Client: The target is an EH domain-containing protein from Agrilactobacillus: MELKQVLKIPATFFYSMIINPVLYDASRYTGHRVRVDQLQGMQYTRKTSENNDDKITITKVIPNRNYTYTSEIGSAKTAVSYVLKPIDAESFQLIYSEKTAATSLWDRSKEKVRQFMSDNLRKRNLRRIWNQIEESY

The starting nanobody is: QVQLVESGGGLVQAGGSLRLSCGASGTTQVIVLMGWYRQASGKQRELVASILLDGITKYADSVKGRFTISRDNAKNTVYLQMNSLKPEDTAVYYCKASPLGSSGFDLYWGQGTQVTVSS

Predicted complex (target, then binder):
Amino acid sequence: MELKQVLKIPATFFYSMIINPVLYDASRYTGHRVRVDQLQGMQYTRKTSENNDDKITITKVIPNRNYTYTSEIGSAKTAVSYVLKPIDAESFQLIYSEKTAATSLWDRSKEKVRQFMSDNLRKRNLRRIWNQIEESY
Amino acid sequence: QVQLVESGGGLVQAGGSLRLSCGASGTTQVIVLMGWYRQASGKQRELVASILLDGITKYADSVKGRFTISRDNAKNTVYLQMNSLKPEDTAVYYCKASPLGSSGFDLYWGQGTQVTVSS
Repeated sequence: MELKQVLKIPATFFYSMIINPVLYDASRYTGHRVRVDQLQGMQYTRKTSENNDDKITITKVIPNRNYTYTSEIGSAKTAVSYVLKPIDAESFQLIYSEKTAATSLWDRSKEKVRQFMSDNLRKRNLRRIWNQIEESY
Repeated sequence: QVQLVESGGGLVQAGGSLRLSCGASGTTQVIVLMGWYRQASGKQRELVASILLDGITKYADSVKGRFTISRDNAKNTVYLQMNSLKPEDTAVYYCKASPLGSSGFDLYWGQGTQVTVSS
């Protein structure tokens, strides 16, 4: 799944809204304060809303331009990418992607059905959240 | 599953004050965005106030200077201090939370709490 959206806020503001929760979460689960320059390559486990383990691997951090990570829950692995392309001081294009792969035949079949049924709802919810971040500036 | 529990609603005279609380339970996830919306009878639901994890706030113009939103990140709880209440503030107030999910952000709503301001 890929989404593109122009947001009428600075790329730096939007990026801080994405990265500050990551810093908070990483610091809580690792037991020490984490800085932005320590994120890339970091791995930690967090809990989902359903109280399942979620293994996070942060693969790319370019301040105000890129944040990329993988999330593994059970046998499902999802790659998530945020790419921010500034247009001017008060606007940018967001390019968001997520791709999920299962590691077993049963999980692959379940993942394809889940992805098909949920993509439109995911897109609406993601755009709603991003619009709310934009409105909070 | 995340559950949002609102409290603090009720009946109050104009000029009075109320404090709404909304606690998120059933999760240890980071909650990125918390907020309050309201819906008066026969009207659409509107934003009242929102607060981000780093403390950045936003208010509807109609409540600026009278309402204050705050949060306790350790308790996953959001508060709305409502001062100088007017009959026009009468509505059902809904809590909203967006925790950090596995593939992005999730969105949850509370069931609402009634606020009634008598003249």

Consultant: Every structure and binding outcome we discuss is computed rather than measured.

Client: Numbering the nanobody sequentially, does Gln29Glu in the first round weaken binding?

Consultant: No, it is predicted to strengthen it, so Glu29 carries forward. In CDR1, Gln29 rests against target Thr48, whereas glutamate only grazes target Arg46 and Ser49. A negative charge may suit that arginine's surroundings, though such light contact explains little.

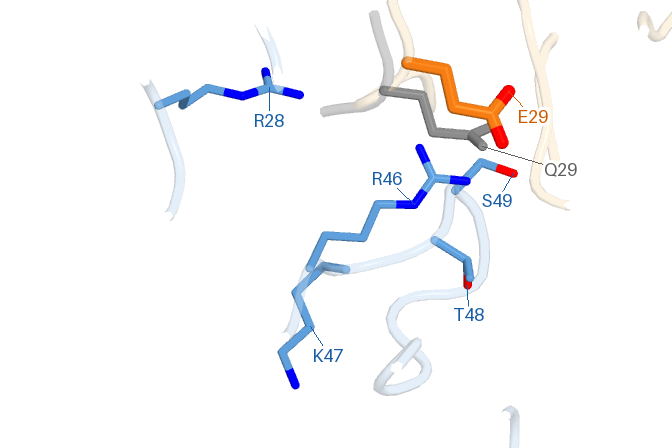
Gln29Glu near target Arg46, Thr48 and Ser49, with the old side chain gray, the new one orange and target residues blue. In every panel, a dashed line is a polar contact in that particular model; a bond that most other predictions lack is treated as absent in the text.

Client: How would you classify Asp54Asn + Ser103Asp: affinity-enhancing, affinity-reducing or neutral?

Consultant: Strongly affinity-reducing, by prediction. Beforehand, Asp54 in CDR2 lies against target Met17, and Ser103 in CDR3 hydrogen-bonds to target Arg122. The variant has no reliable pose, so I cannot tell which mutation is responsible.

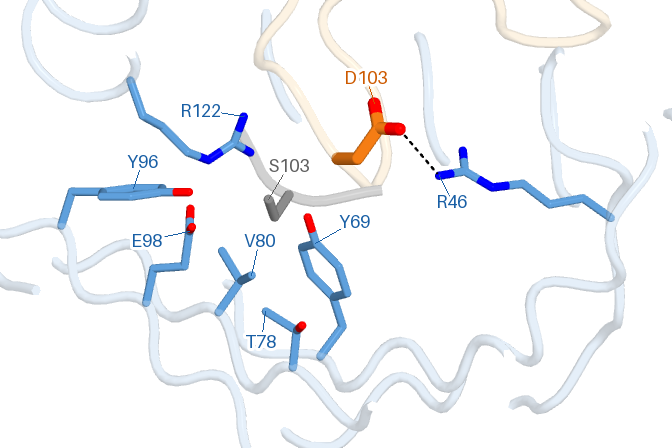
Ser103Asp with target Arg46, Tyr96 and Arg122.

Client: Is the effect of Ile56Val on affinity positive, negative or null?

Consultant: Negative, in the model. Ile56 in CDR2 packs against target Phe13. Valine, one carbon shorter, loses that contact and just brushes target Ser136, which suggests the extra reach is useful in this pose.

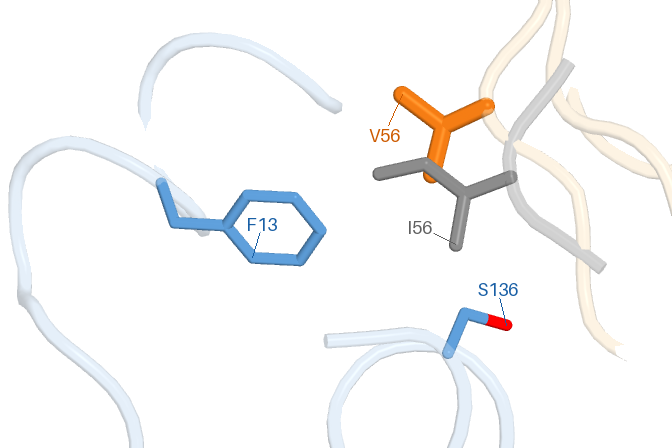
Ile56Val with target Phe13 and Ser136.

Client: Which binds more strongly, Leu33Ile + Ser102Arg or the best design so far?

Consultant: The best design so far is predicted to. In CDR1, Ile33 keeps leucine's contact with target Gln132 and adds Met17. In CDR3, Arg102 gives up serine's hydrogen bonds to target Arg46 and Asp54, reaching target Ile73 and Thr78 instead. It finds no salt bridge to offset those losses, although either mutation could be the costly one.

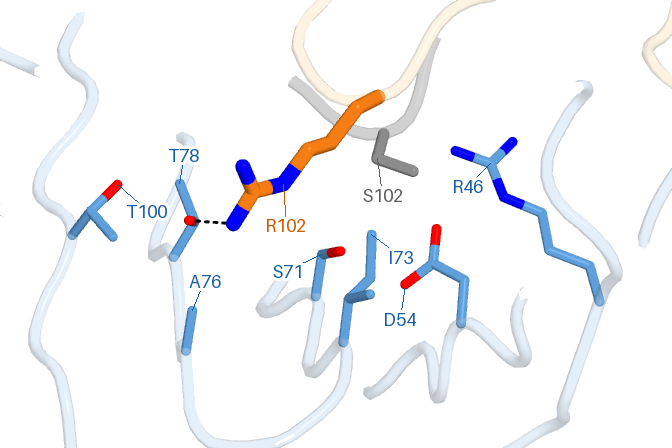
Ser102Arg with target Arg46, Asp54, Ile73 and Thr78.

Client: True or false: Ser102Arg + Ser103Asp would outperform the best design so far.

Consultant: True, by a wide predicted margin, and both carry forward. The pose shifts, and the serines' hydrogen bonds give way to salt bridges. Arg102 pairs with target Asp25, despite lying near the like charge of target Arg46. Asp103 leaves target Arg122, pairs with Arg46 and hydrogen-bonds to Ser49. The binder's Thr28 also gains contacts with target Thr48 and Ser49.

Each mutation has already appeared in a losing pair, so they may depend on each other, with Asp103 offsetting the repulsion between the arginines. Neither is tested alone.

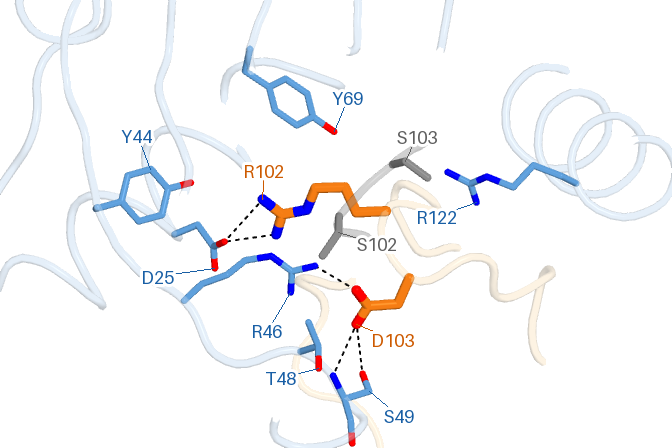
Ser102Arg + Ser103Asp with target Asp25, Arg46, Ser49 and Arg122.

Client: Does Ser98Asn weaken binding?

Consultant: Yes, the predicted loss is large. Ser98 in CDR3 only skims target Ile129 and Gln132, and asparagine makes no lasting contact. The pose moves, and the binder's Thr27 and Thr28 lose hydrogen bonds. Perhaps the small serine supports the loop's shape, since its own contacts hardly account for this.

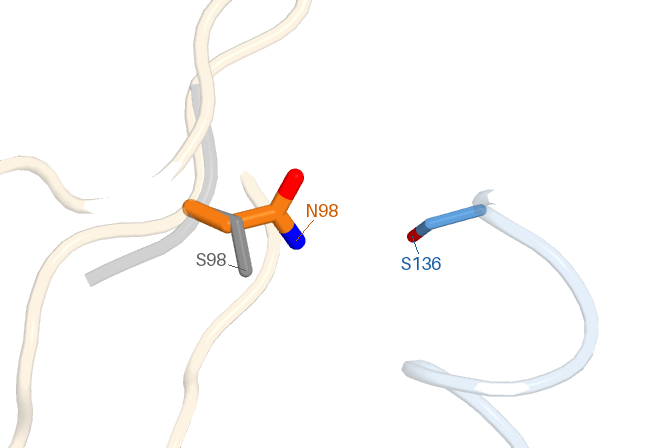
Ser98Asn with target Ser136, the two designs superposed.

Client: Would you call Leu33Phe + Leu53Asp enhancing, reducing or neutral?

Consultant: Sharply reducing for predicted affinity. Leu33 sits against target Gln132 and Ser136, and Leu53 in CDR2 against target Asn20 and Pro21. No dependable pose emerges for the variant. Phenylalanine may crowd its site, or aspartate may be a poor partner for the nonpolar proline ring; the pair cannot separate these explanations.

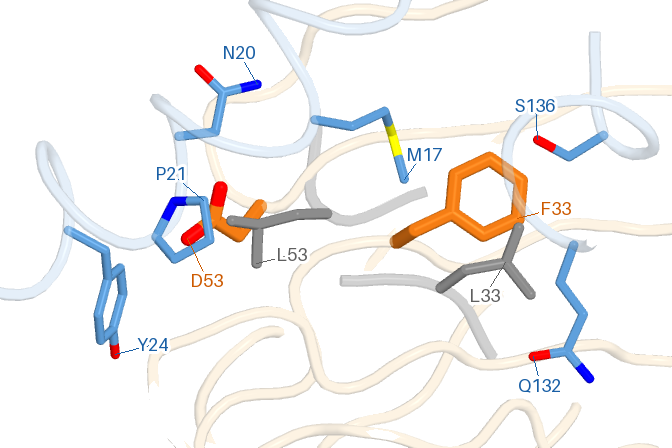
Leu33Phe + Leu53Asp with target Asn20, Pro21, Gln132 and Ser136.

Client: Is the effect of Leu52Thr positive, negative or null?

Consultant: Positive, according to the prediction, so Thr52 stays. Leucine at this CDR2 position touches target Phe13 and Met17, while threonine keeps only Met17. Elsewhere, the binder's framework Tyr37 gains a hydrogen bond to target Glu135, and its Arg102 gains one to target Tyr44. The smaller side chain may let the surrounding surfaces settle together.

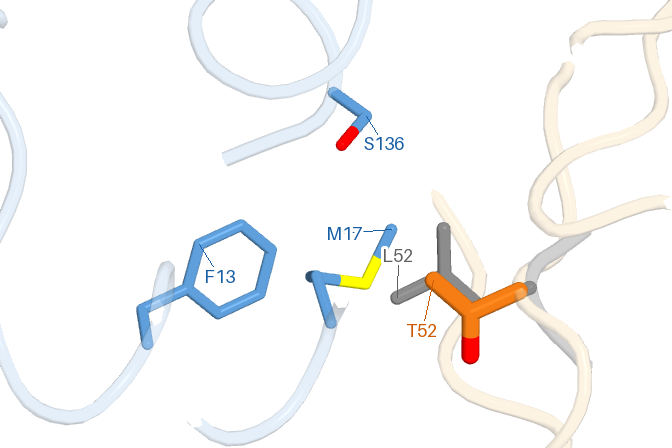
Leu52Thr with target Phe13, Met17 and Ser136.

Client: How does Asp54Thr + Lys96Ser rank against the best design so far?

Consultant: Their predicted binding looks equivalent, so neither mutation is kept. Thr54 rests on target Asn20, where aspartate forms a hydrogen bond. In CDR3, Ser96 scarcely reaches target Gln132, losing lysine's hydrogen bond. The binder's Tyr37 and Leu47 add packing around target Gln132 and Glu135, which may compensate.

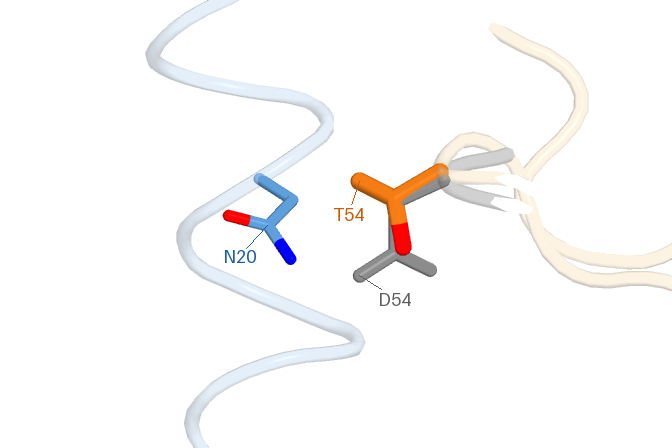
Asp54Thr with target Asn20.

Client: True or false: Leu33Arg would beat the best design so far.

Consultant: False, it is expected to fall far short. Leucine fits against target Gln132 and Ser136, while arginine leaves no credible pose. This single mutation suggests that the site accommodates a long, charged side chain poorly.

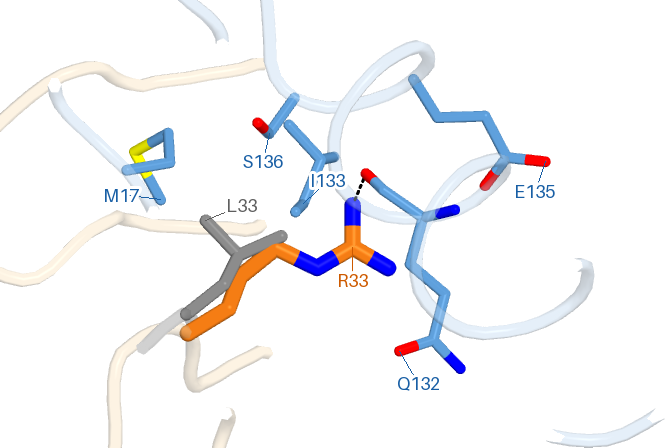
Leu33Arg with target Met17, Gln132, Glu135 and Ser136.

Client: Does Leu107Arg weaken binding?

Consultant: Yes, severely in the model. Leu107 in CDR3 lies across Arg128, Ile129 and Gln132 on a target helix. Arginine keeps only a glancing contact with Gln132, and the pose shifts, costing CDR1 hydrogen bonds. It probably sacrifices nonpolar packing while bringing positive charge toward target Arg128.

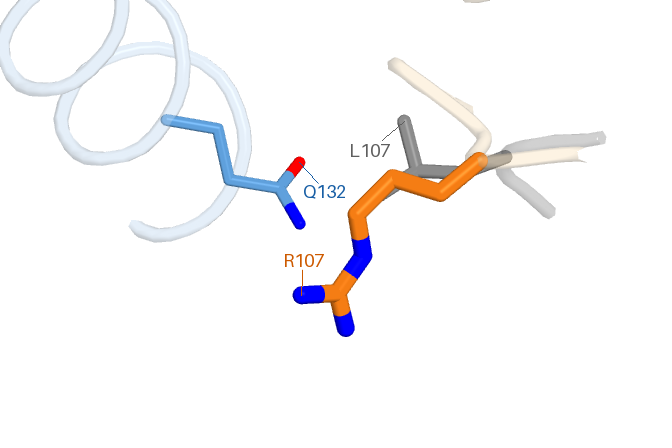
Leu107Arg with target Gln132, the two designs superposed.

Client: Where does Leu100Asp + Leu107Lys belong: enhancing, reducing or neutral?

Consultant: Reducing, with a large predicted loss. Leu100 in CDR3 packs against target Ile18 and Pro21, and Leu107 covers the helix just described. With both charged, the binder has no trustworthy pose. Lysine may repeat arginine's problem at 107, so this says little about position 100 alone.

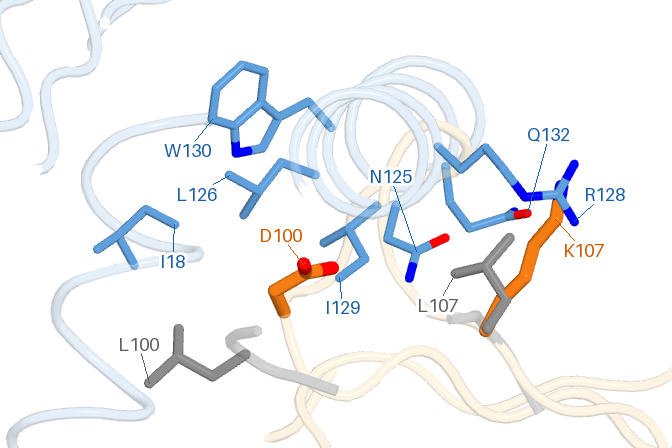
Leu100Asp + Leu107Lys superposed on the earlier pose, with target Ile18, Arg128, Ile129 and Gln132.

Client: For Asp54Asn + Lys58Asn, is the effect positive, negative or null?

Consultant: The computed effect is strongly negative. Asp54 hydrogen-bonds to target Asn20, and Lys58, also in CDR2, to the target backbone at Glu135 and Tyr137. The variant's placement is too uncertain to read. Asparagine may be too short to replace lysine, but Asp54Asn has now appeared in two losing pairs and is also suspect. Lost charge at 54 seems an incomplete explanation, because the pair containing threonine ties.

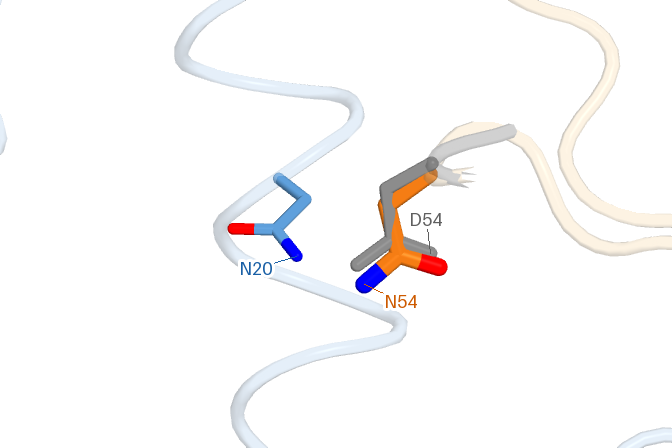
Asp54Asn superposed on the earlier pose, with target Asn20.

Client: Which is the stronger binder, Arg102Phe or the best design so far?

Consultant: The best design so far, by a large predicted gap. Phenylalanine packs against target Tyr69 and Ser71, but cannot make arginine's salt bridge to target Asp25 or its hydrogen bond to Tyr44. Those polar links appear to matter more than removing the like charge beside target Arg46.

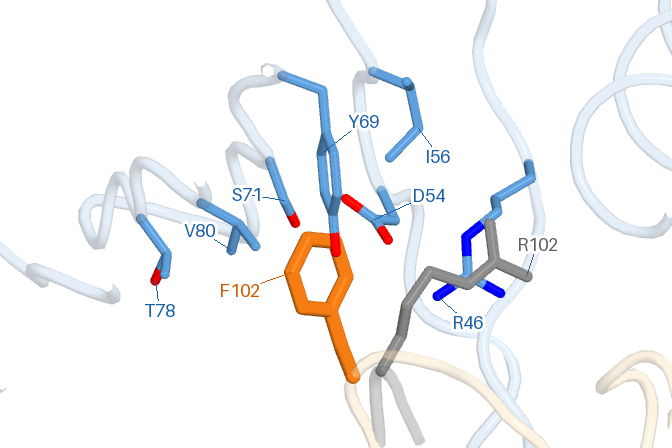
Arg102Phe with target Arg46, Tyr69 and Ser71.

Client: True or false: Thr52Gln would outperform the best design so far.

Consultant: False, it is predicted to do much worse. Glutamine keeps threonine's contact with target Met17 and regains Phe13, but the binder's Thr27 and Thr28 lose hydrogen bonds to target Ser49. Leucine and glutamine both reach Phe13 and both trail threonine, so a compact side chain seems to seat the binder better.

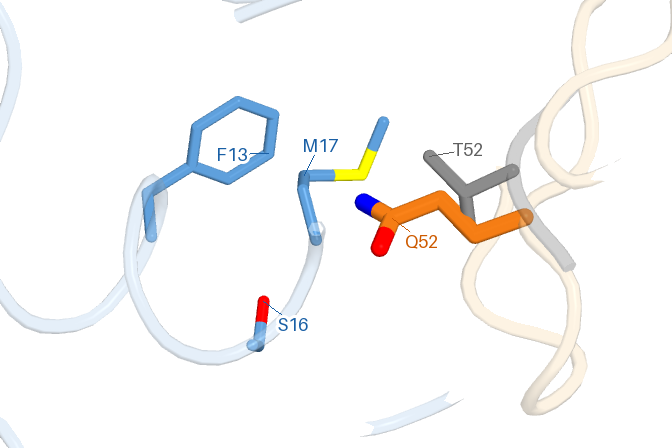
Thr52Gln with target Phe13, Ser16 and Met17.

Client: Does Leu100Glu weaken binding?

Consultant: Yes, greatly, as modelled. Leucine covers target Ile18 and Pro21, and with glutamate no convincing pose remains. Burying a charge against this nonpolar patch is the likely cost, which also fits the earlier pair containing aspartate.

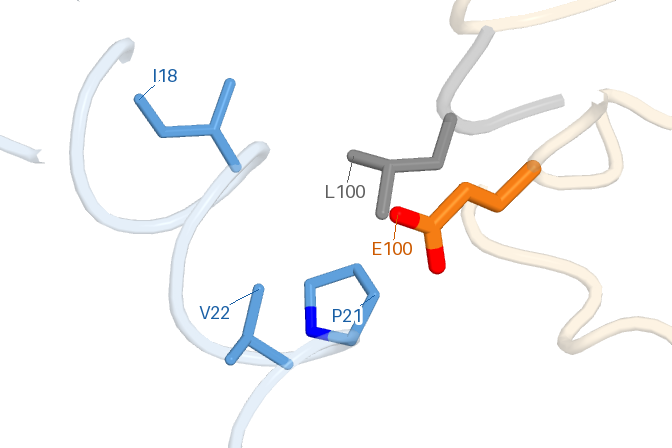
Leu100Glu with target Ile18, Pro21 and Val22.

Client: Which design comes out best overall?

Consultant: The one carrying Gln29Glu + Leu52Thr + Ser102Arg + Ser103Asp. It has a confidently modelled interface and is predicted to bind far better than the starting nanobody.

Its sequence is: QVQLVESGGGLVQAGGSLRLSCGASGTTEVIVLMGWYRQASGKQRELVASITLDGITKYADSVKGRFTISRDNAKNTVYLQMNSLKPEDTAVYYCKASPLGRDGFDLYWGQGTQVTVSS

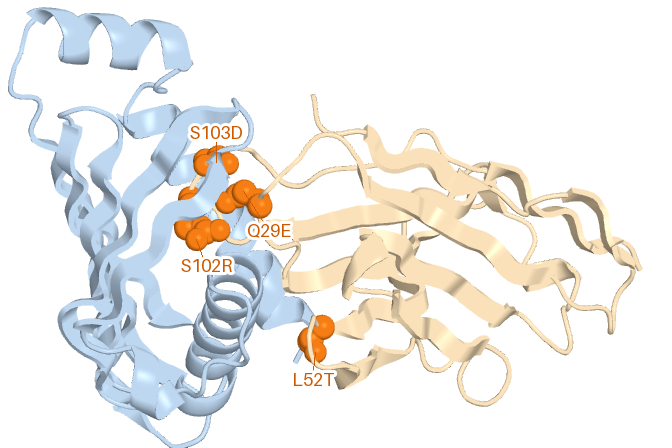
The whole final complex, with the target pale blue, the binder pale orange and side chains that differ from the start as orange spheres.

Client: What does this target want from a binder?

Consultant: The predictions favor matched charges beside nonpolar packing in CDR3. The binder's Arg102 and Asp103 pair with target Asp25 and Arg46, and its Asp106 with target Arg124 and Arg128. Leucine suits binder position 100, against target Ile18 and Pro21, position 107, against Ile129, and position 33, against Gln132 and Ser136.

They also favor small side chains at binder positions 52 and 98, threonine and serine respectively. Glutamate helps at 29, although it has no clear contact in the final pose. The binder's Thr27 and Thr28 hydrogen-bond around target Ser49, and several weaker variants lose those bonds.

The changes to avoid, on these predictions, are charges in place of those three leucines, longer side chains at 52 or 98, valine at 56 and phenylalanine at 102. Asn54, Asp53, Asn58 and Ile33 or Phe33 in the binder deserve caution, though they appear only alongside other mutations.